Mutational study of a minibinder against a phage head-tail adaptor

The starting design was a helical minibinder of 70 residues, directed against a phage head-tail adaptor. All structures and binding outcomes described here were computed, and none was measured.

Target sequence: MNIAAMRVRVTFQVNAVTVDRYGNHKSGWADYFSCWATVGTSSGSESTGVVINPEESLDFTCRYCSELAAVESTKYRIIAAGKTYNITYVNPMGYKHNSLKFNCKLEKSA

Starting binder sequence: SLEAMRRYLLQQLEIVRQAIKQIPDEELREYLLEVVNDYMDMIRQSKDPVGLFMDAMEEVREVLEAYANQ

The predicted pose of the binder on its target:
């Protein structure tokens, strides 16, 4: 039984249009769903041989639910441990309702 | 109603959690508690708590079968 994995609390956010107090339409992020995720970085070891900082590219694996199955890379992002991650790919991990893997890159906006 | 169903399913998972607490094997017990706790957390937020409940029970069953066959 392989249970050695690092777990982190993640919050998925969805991009939504909001109206500020002056009536201007603003694009912003709203909390969508929160869950526990397993963090991984080893899935990219066979890629191009380019060294990538592990903290900048992470995989988050979550248990399946219908809310997370609707997540896609263009309108959703992940907040974990105070850091913001952009989703680059969503892997359904097969046909069964088991898990979803989100390939992510750290957003360096600060 | 959806909220009544959510409450009922969480009550059923609490019964399952109590049964899991009686498992002697610490690694199996702790893993199954984590599974059930994670599903209960998601059920509190989801618009499809029934689907999550069914997935929780299937995962618990699969883990127990894998444990019994090792």
């Amino acid at each position: 039984m392989n249970i050695a994995a690092m777990r982190v609390r993640v919050t998925f956010q969805v991009n939504a249009v909001t109206v500020d107090r002056y009536g201007n339409h603003k694009s912003g992020w709203a909390d969508y769903f929160s869950c526990w995720a397993t963090v991984g970085t080893s899935s990219g070891s066979e890629s191009t041989g380019v060294v990538i900082n592990p903290e900048e590219s992470l995989d988050f694996t979550c248990r399946y639910c219908s809310e997370l199955a609707a997540v896609e890379s263009t309108k959703y992002r992940i907040i974990a441990a105070g850091k913001t991650y952009n989703i680059t790919y969503v892997n359904p991990m097969g046909y069964k309702h088991n898990s979803l893997k989100f390939n992510c890159k750290l957003e360096k906006s600060a | 109603s959806l909220e009544a169903m959510r409450r009922y399913l969480l009550q059923q998972l609490e019964i399952v959690r109590q049964a899991i607490k009686q498992i002697p094997d610490e690694e199996l017990r702790e893993y199954l508690l984590e599974v059930v706790n994670d599903y209960m957390d998601m059920i509190r937020q989801s618009k499809d708590p029934v689907g999550l409940f069914m997935d929780a029970m299937e995962e618990v069953r699969e883990v127990l079968e894998a444990y019994a066959n090792q």

The binder lay against the target with its second and third helices and the loop between them. Its acidic residues faced basic ones on the target, forming salt bridges from E34 to R7, D38 to R7 and R63, D41 to R9, E59 to R63, and E62 to K96. Binder Y39 rested against target R63, M42 against target F33 and R63, and L52 against target C65. Binder Q45 lay on target F33 and S34 and hydrogen-bonded to the S34 backbone, while S46 and the backbone of K47, in the binder's loop, hydrogen-bonded to target E67. All mutations were made in the binder, each on the best design so far.

Mutant 1. D38F/M42Q replaced two residues of the second helix: D38, which paired with target R7 and R63, and M42, which lay against target F33 and R63. On a quick computational pass, the change seemed to hurt binding severely. No reliable pose emerged. Phenylalanine cannot balance the charge of arginine, and glutamine is a more polar neighbour for an aromatic ring than methionine, so either mutation could have been responsible.

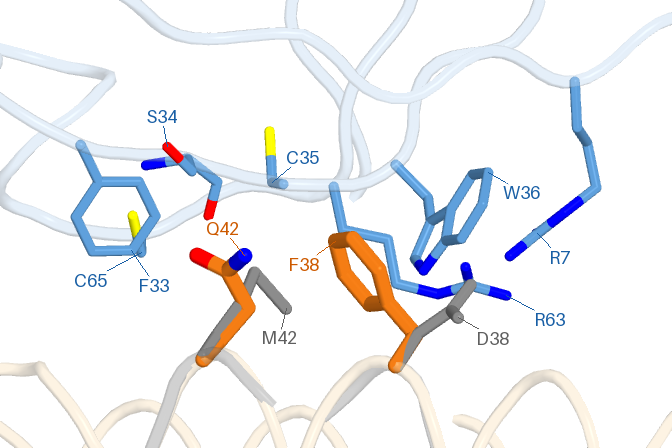
D38F/M42Q laid onto the earlier pose near target R7, F33 and R63, with old side chains gray, new ones orange and target residues blue. These views use one predicted model apiece and draw its polar contacts as dashes; the description keeps to bonds found in a majority of the models.

Mutant 2. D38T/S46N changed the aspartate that bridged target R7 and R63, along with the loop serine that hydrogen-bonded to target E67. Set against the best design so far, its predicted binding was far inferior. The binder could not be placed with confidence. Threonine is near aspartate in size but uncharged, while the longer asparagine may have misaligned the loop's hydrogen bond.

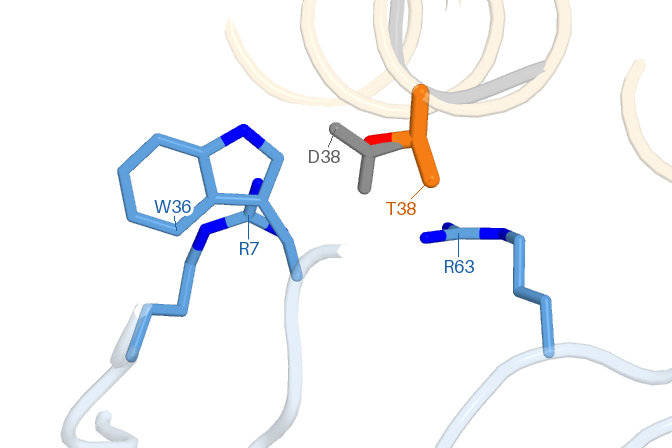
D38T laid onto the earlier pose, with target R7, W36 and R63.

Mutant 3. L28M/E59Y altered L28, which had no stable contact with the target, and E59, the third helix's salt-bridge partner for target R63. According to the prediction, it bound much worse than the best design so far. The binder adopted a different pose, with Y59 against target R7 and W36 and hydrogen-bonded to the R7 backbone, while M28 made no lasting contact. Losing the charge beside R63 may have released the original arrangement, although an effect of L28M could not be excluded.

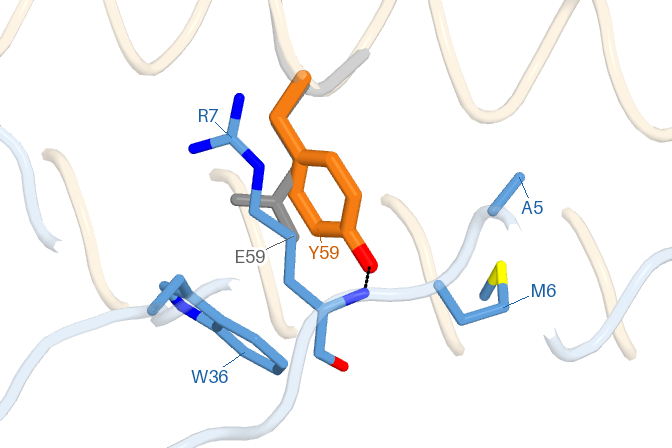
E59Y with the old binder laid onto the new pose, near target A5, M6, R7 and W36.

Mutant 4. D38E/M42T lengthened the acid facing target R7 and R63 and shortened the side chain lying on target F33 and R63. In the calculation, this appeared to weaken binding greatly. E38 kept the salt bridges and touched target W36, while T42 met target F33 and C65 but no longer R63. Elsewhere, binder E34 stopped packing against target R7, and binder E62 lost its pairing with target K96. Keeping the charge was not enough, which suggested that side-chain length mattered at one or both positions.

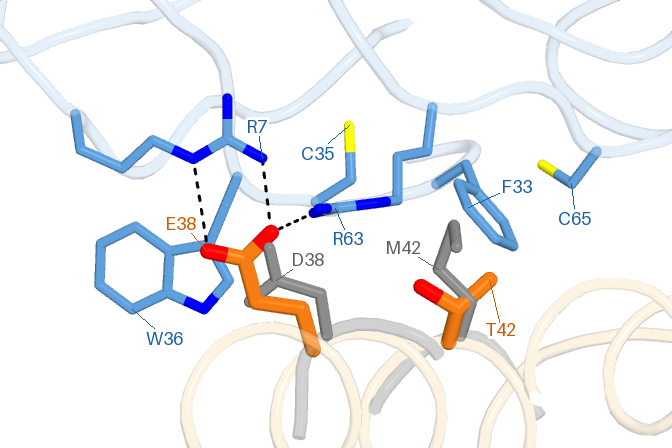
D38E/M42T among target R7, F33, W36, R63 and C65.

Mutant 5. S46Y replaced only the loop serine that hydrogen-bonded to target E67. Compared with the best design so far, its modelled binding proved far inferior. No dependable pose was obtained. Tyrosine also has a hydroxyl group, but carries it at the end of a large ring, which probably could not fit where the loop approached the target.

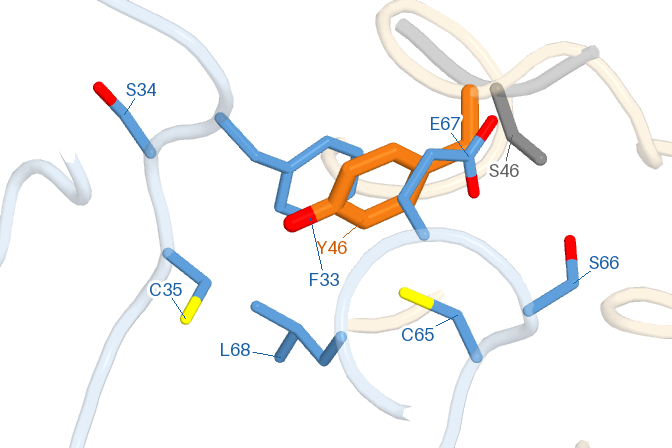
S46Y laid onto the earlier pose, near target F33, C65, S66 and E67.

Mutant 6. L52E put an acid in place of the third-helix leucine that rested on target C65. The prediction had it binding far more weakly than the best design so far. The complex had no well-defined arrangement. A carboxylate is costly to remove from water, and here it would probably have faced nonpolar surface, with the target's own E67 nearby.

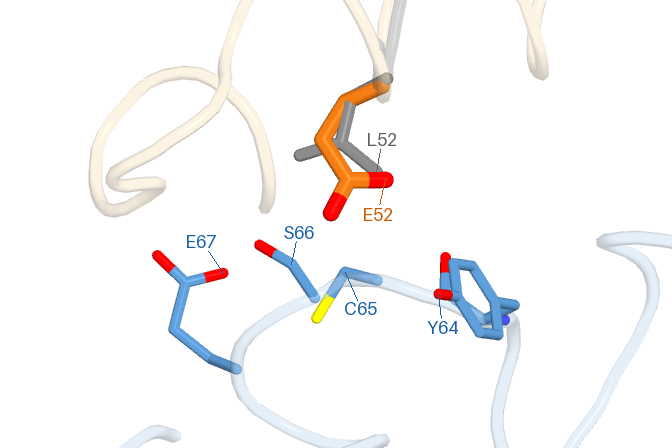
L52E laid onto the earlier pose, with target Y64, C65, S66 and E67.

Mutant 7. D38R/D48N reversed the charge facing target R7 and R63 and neutralized a loop aspartate that only grazed target S66 and E67. The computed effect on binding was strongly harmful. No trustworthy pose was found. Repulsion between the new arginine and those of the target was the likeliest cause, though D48N was not tested alone.

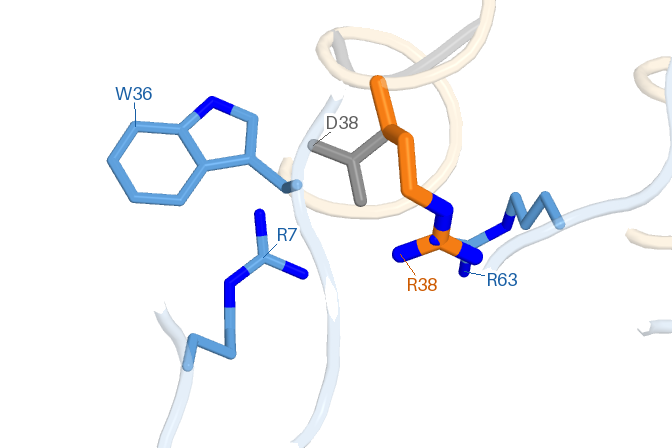
D38R laid onto the earlier pose, with target R7, W36 and R63.

Mutant 8. E34D/Y67T shortened the glutamate that lay along target R7 and paired with it, and replaced a third-helix tyrosine with no stable target contact. Beside the best design so far, its predicted binding was inferior. D34 hardly reached R7, T67 made no lasting contact, and binder M42 gained contact with target C65. The loss could have arisen at position 34 or from threonine, a poor helix former, at position 67.

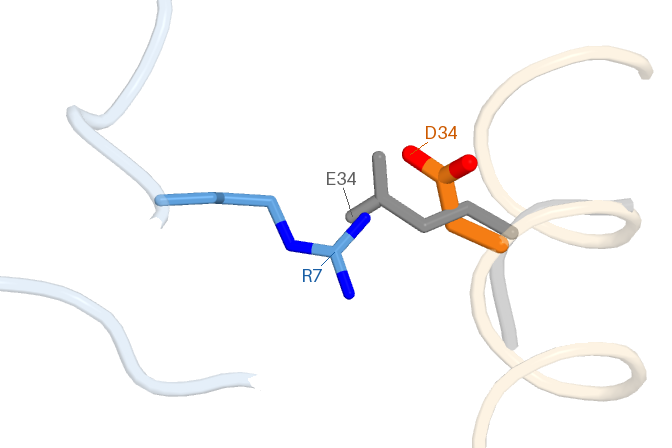
E34D beside target R7.

Mutant 9. D41F/E59M exchanged two acids for hydrophobic residues, where D41 had paired with target R9 and E59 with target R63. According to the model, it bound far worse than the best design so far. Its position on the target was left uncertain. Both arginines would have lost an acidic partner, which plausibly explained the result without showing which mattered more.

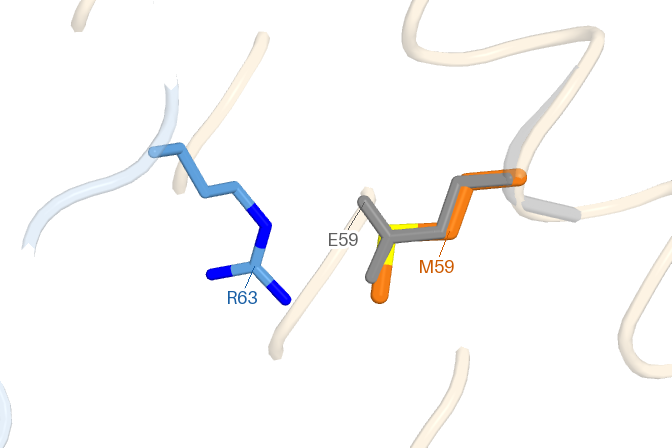
E59M laid onto the earlier pose, beside target R63.

Mutant 10. M42I/K47L changed the methionine against target F33 and R63 and the loop lysine whose backbone hydrogen-bonded to target E67. A quick prediction suggested that the change hurt binding. L47 preserved the backbone bond, while I42 touched F33 but not R63. Like threonine in mutant 4, isoleucine branches near the backbone and may have lacked methionine's reach. Removing a positive charge near target E67 could also have contributed.

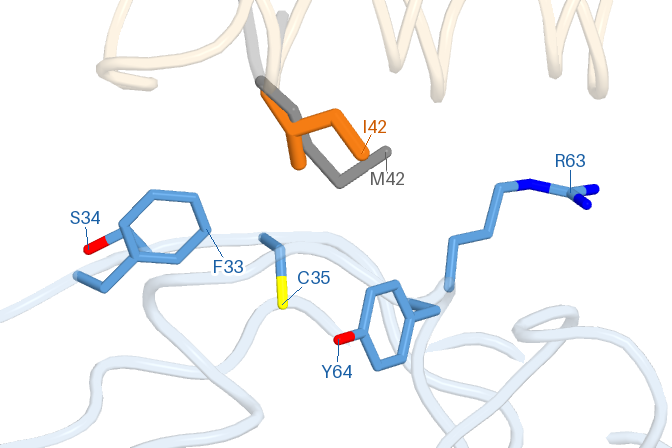
M42I near target F33, S34, C35 and R63.

Mutant 11. Y31A/D55N trimmed a second-helix tyrosine with no stable target contact and neutralized a third-helix aspartate that brushed target Y64 and H97. Set against the best design so far, its computed binding was superior. A31 made no lasting contact, N55 only skimmed Y64, and the salt bridge from binder E62 to target K96 disappeared. The contacts did not explain the gain, although an amide may be easier than an acid to shelter at an interface edge, and alanine favors helices. Both mutations were carried forward.

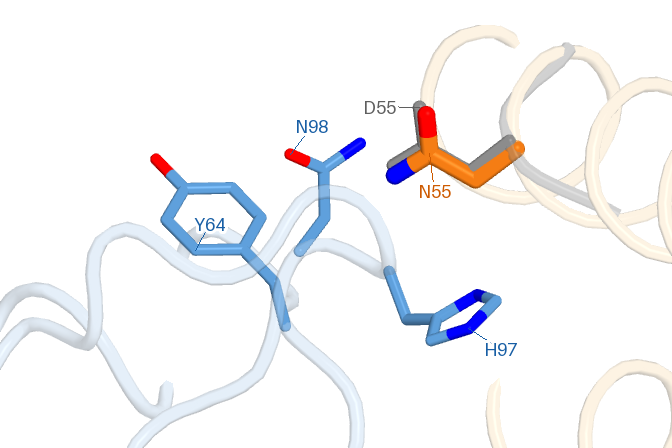
D55N near target Y64, H97 and N98.

Mutant 12. Q45V/L52I replaced the glutamine that lay on target F33 and bonded to the backbone of target S34, together with the leucine on target C65. It was predicted to bind much worse than the best design so far. V45 and I52 still touched F33 and C65, respectively, but the bond to S34 was gone and binder M42 left F33. Binder N55 gained a hydrogen bond to the backbone of target H97. Valine's lack of a polar group and the altered branching at position 52 were both plausible causes.

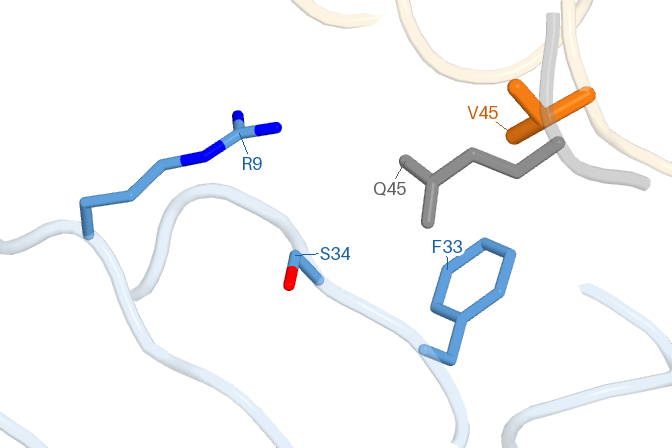
Q45V with target R9, F33 and S34.

Mutant 13. L52I/N55D again changed the leucine on target C65, and restored aspartate where asparagine had skimmed target Y64. In the model, the pair seemed to damage binding badly. The pose shifted, with I52 still on C65 and D55 grazing target Y64 and C65. Both mutants containing L52I had now fared poorly, hinting that leucine's shape mattered, although the restored charge might have shared the blame.

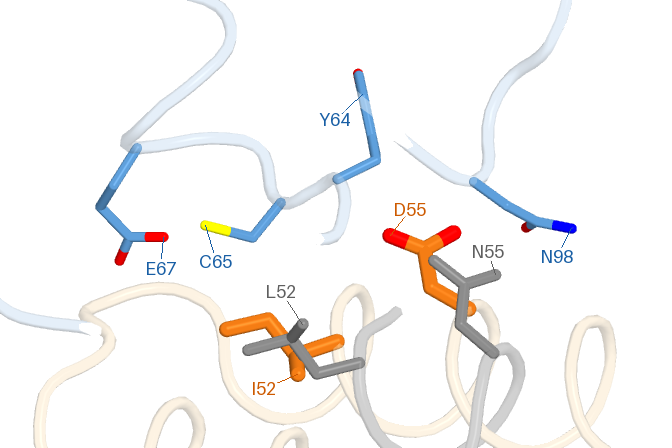
L52I/N55D near target Y64, C65, E67 and N98.

Mutant 14. P24E replaced a proline in the loop before the second helix, which had no stable contact with the target. Compared with the best design so far, its predicted binding was essentially indistinguishable. E24 likewise stayed clear of the target, so the added charge probably had little to act upon. The mutation was not kept.

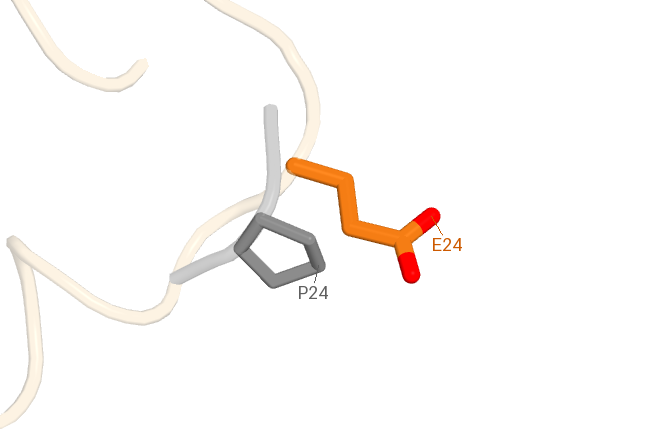
P24E, with no target residue close enough to be drawn.

Mutant 15. L52W enlarged the hydrophobic side chain resting on target C65. According to the prediction, it bound far worse than the best design so far. No convincing pose resulted, probably because the indole ring was too large for the space. With the glutamate and isoleucine results, this suggested that the site required a particular size and shape as well as nonpolar character.

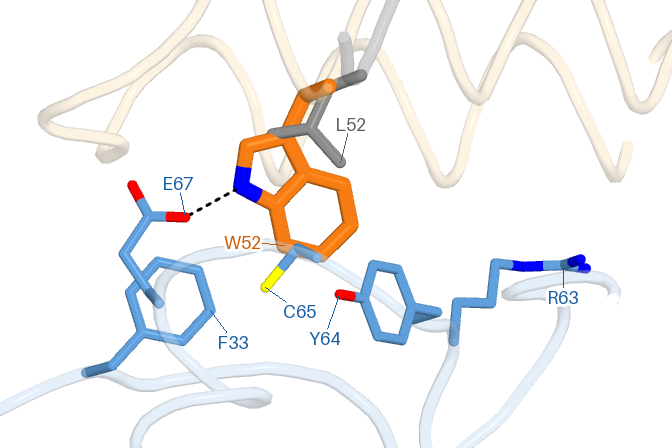
L52W near target F33, R63, Y64, C65 and E67.

Mutant 16. E34I substituted a hydrophobic residue for the glutamate that lay along target R7 and formed a salt bridge with it. On a computational pass, the mutation seemed to help binding. I34 made only glancing contact with R7, and binder N55 gained a hydrogen bond to the backbone of target H97. The binder may have settled more favorably, although that bond had also appeared in mutant 12 and was no guarantee of improvement. The salt bridge was evidently dispensable, so its loss alone was unlikely to explain mutant 8. E34I was carried forward.

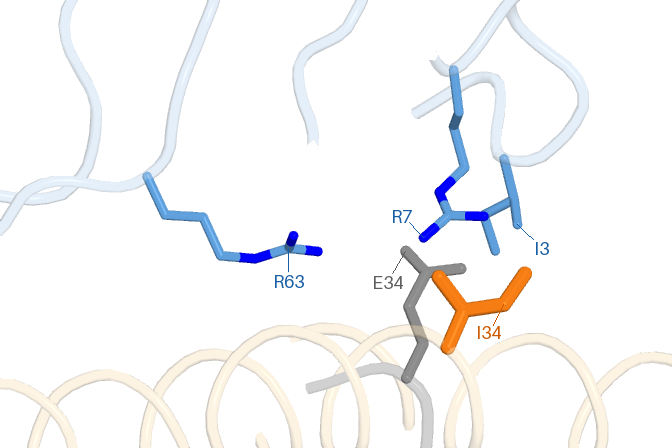
E34I near target I3, R7 and R63.

Mutant 17. Q11R added a positive charge to the first helix, at a position with no stable target contact. Set beside the best design so far, its modelled binding was about equal. R11 also remained away from the target, presumably too distant to affect the interface, and was not retained.

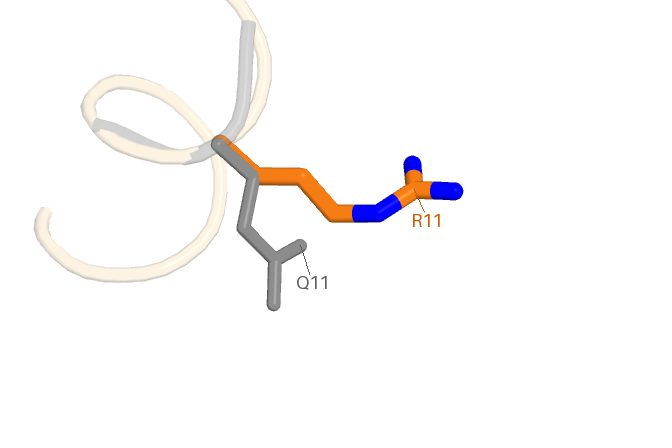
Q11R, with no target residue near enough to be shown.

Mutant 18. Y67W enlarged the aromatic residue near the end of the third helix, which had no lasting contact with the target. The prediction had it binding much like the best design so far. W67 formed no stable contact either, so its extra surface apparently went unused. The tyrosine was kept.

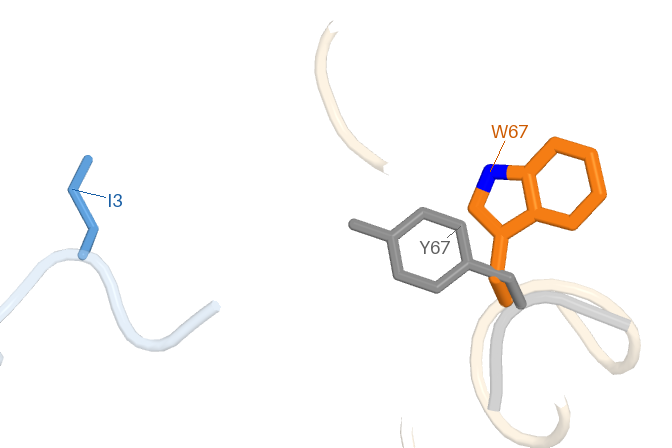
Y67W with target I3.

Mutant 19. Q11R/Y67W combined the previous two mutations, both at positions outside the stable interface. In the calculation, the combination seemed neutral for binding. Neither new side chain engaged the target, consistent with their separate results, and neither was carried forward.

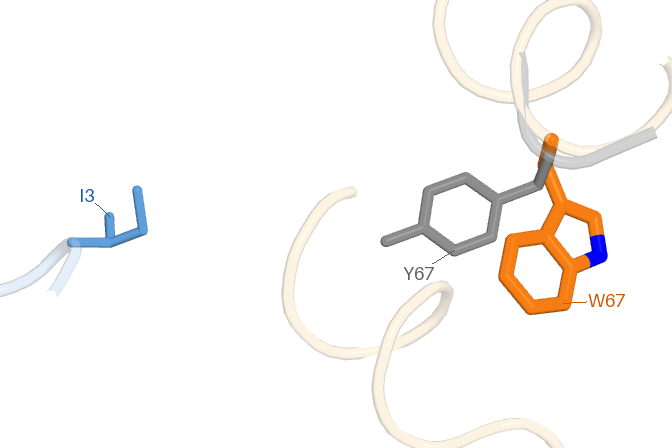
Y67W in the double mutant, with target I3.

The best design overall was mutant 16, which carried Y31A/E34I/D55N. It was predicted to bind better than the starting design, and its interface was modelled with confidence.

Final binder sequence: SLEAMRRYLLQQLEIVRQAIKQIPDEELREALLIVVNDYMDMIRQSKDPVGLFMNAMEEVREVLEAYANQ

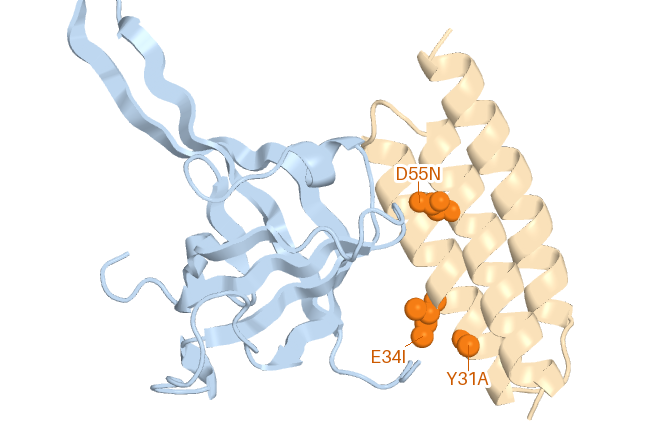
The final complex, with the target pale blue, the binder pale orange and side chains that differ from the start as orange spheres.

Taken together, the predictions favored a binder that met the target's arginines with well-placed acids: D38 for R7 and R63, D41 for R9, and E59 for R63. Next to these, they favored a long, flexible, nonpolar side chain at binder position 42, where methionine finally spanned target F33, C35, R63 and C65, with binder Y39 also against R63. Glutamine at binder position 45 supplied both packing on target F33 and a bond to the target S34 backbone. Most of these preferences rested on double mutants and were therefore less certain individually.

Single mutations gave clearer support for a small polar residue at binder position 46, which held target E67 together with the backbone of K47, and for leucine at position 52, against target C65. At the edges, the predictions preferred isoleucine to glutamate at position 34, and an asparagine at position 55, introduced with A31, that could bond to the target H97 backbone. They disfavored stripping or reversing the central negative charges, bulky rings at positions 46 and 52, and an acid at 52. Side chains branched near the backbone at 42, 45 or 52 appeared only in mutants with weaker predicted binding, while the changes P24E, Q11R and Y67W offered no computed gain.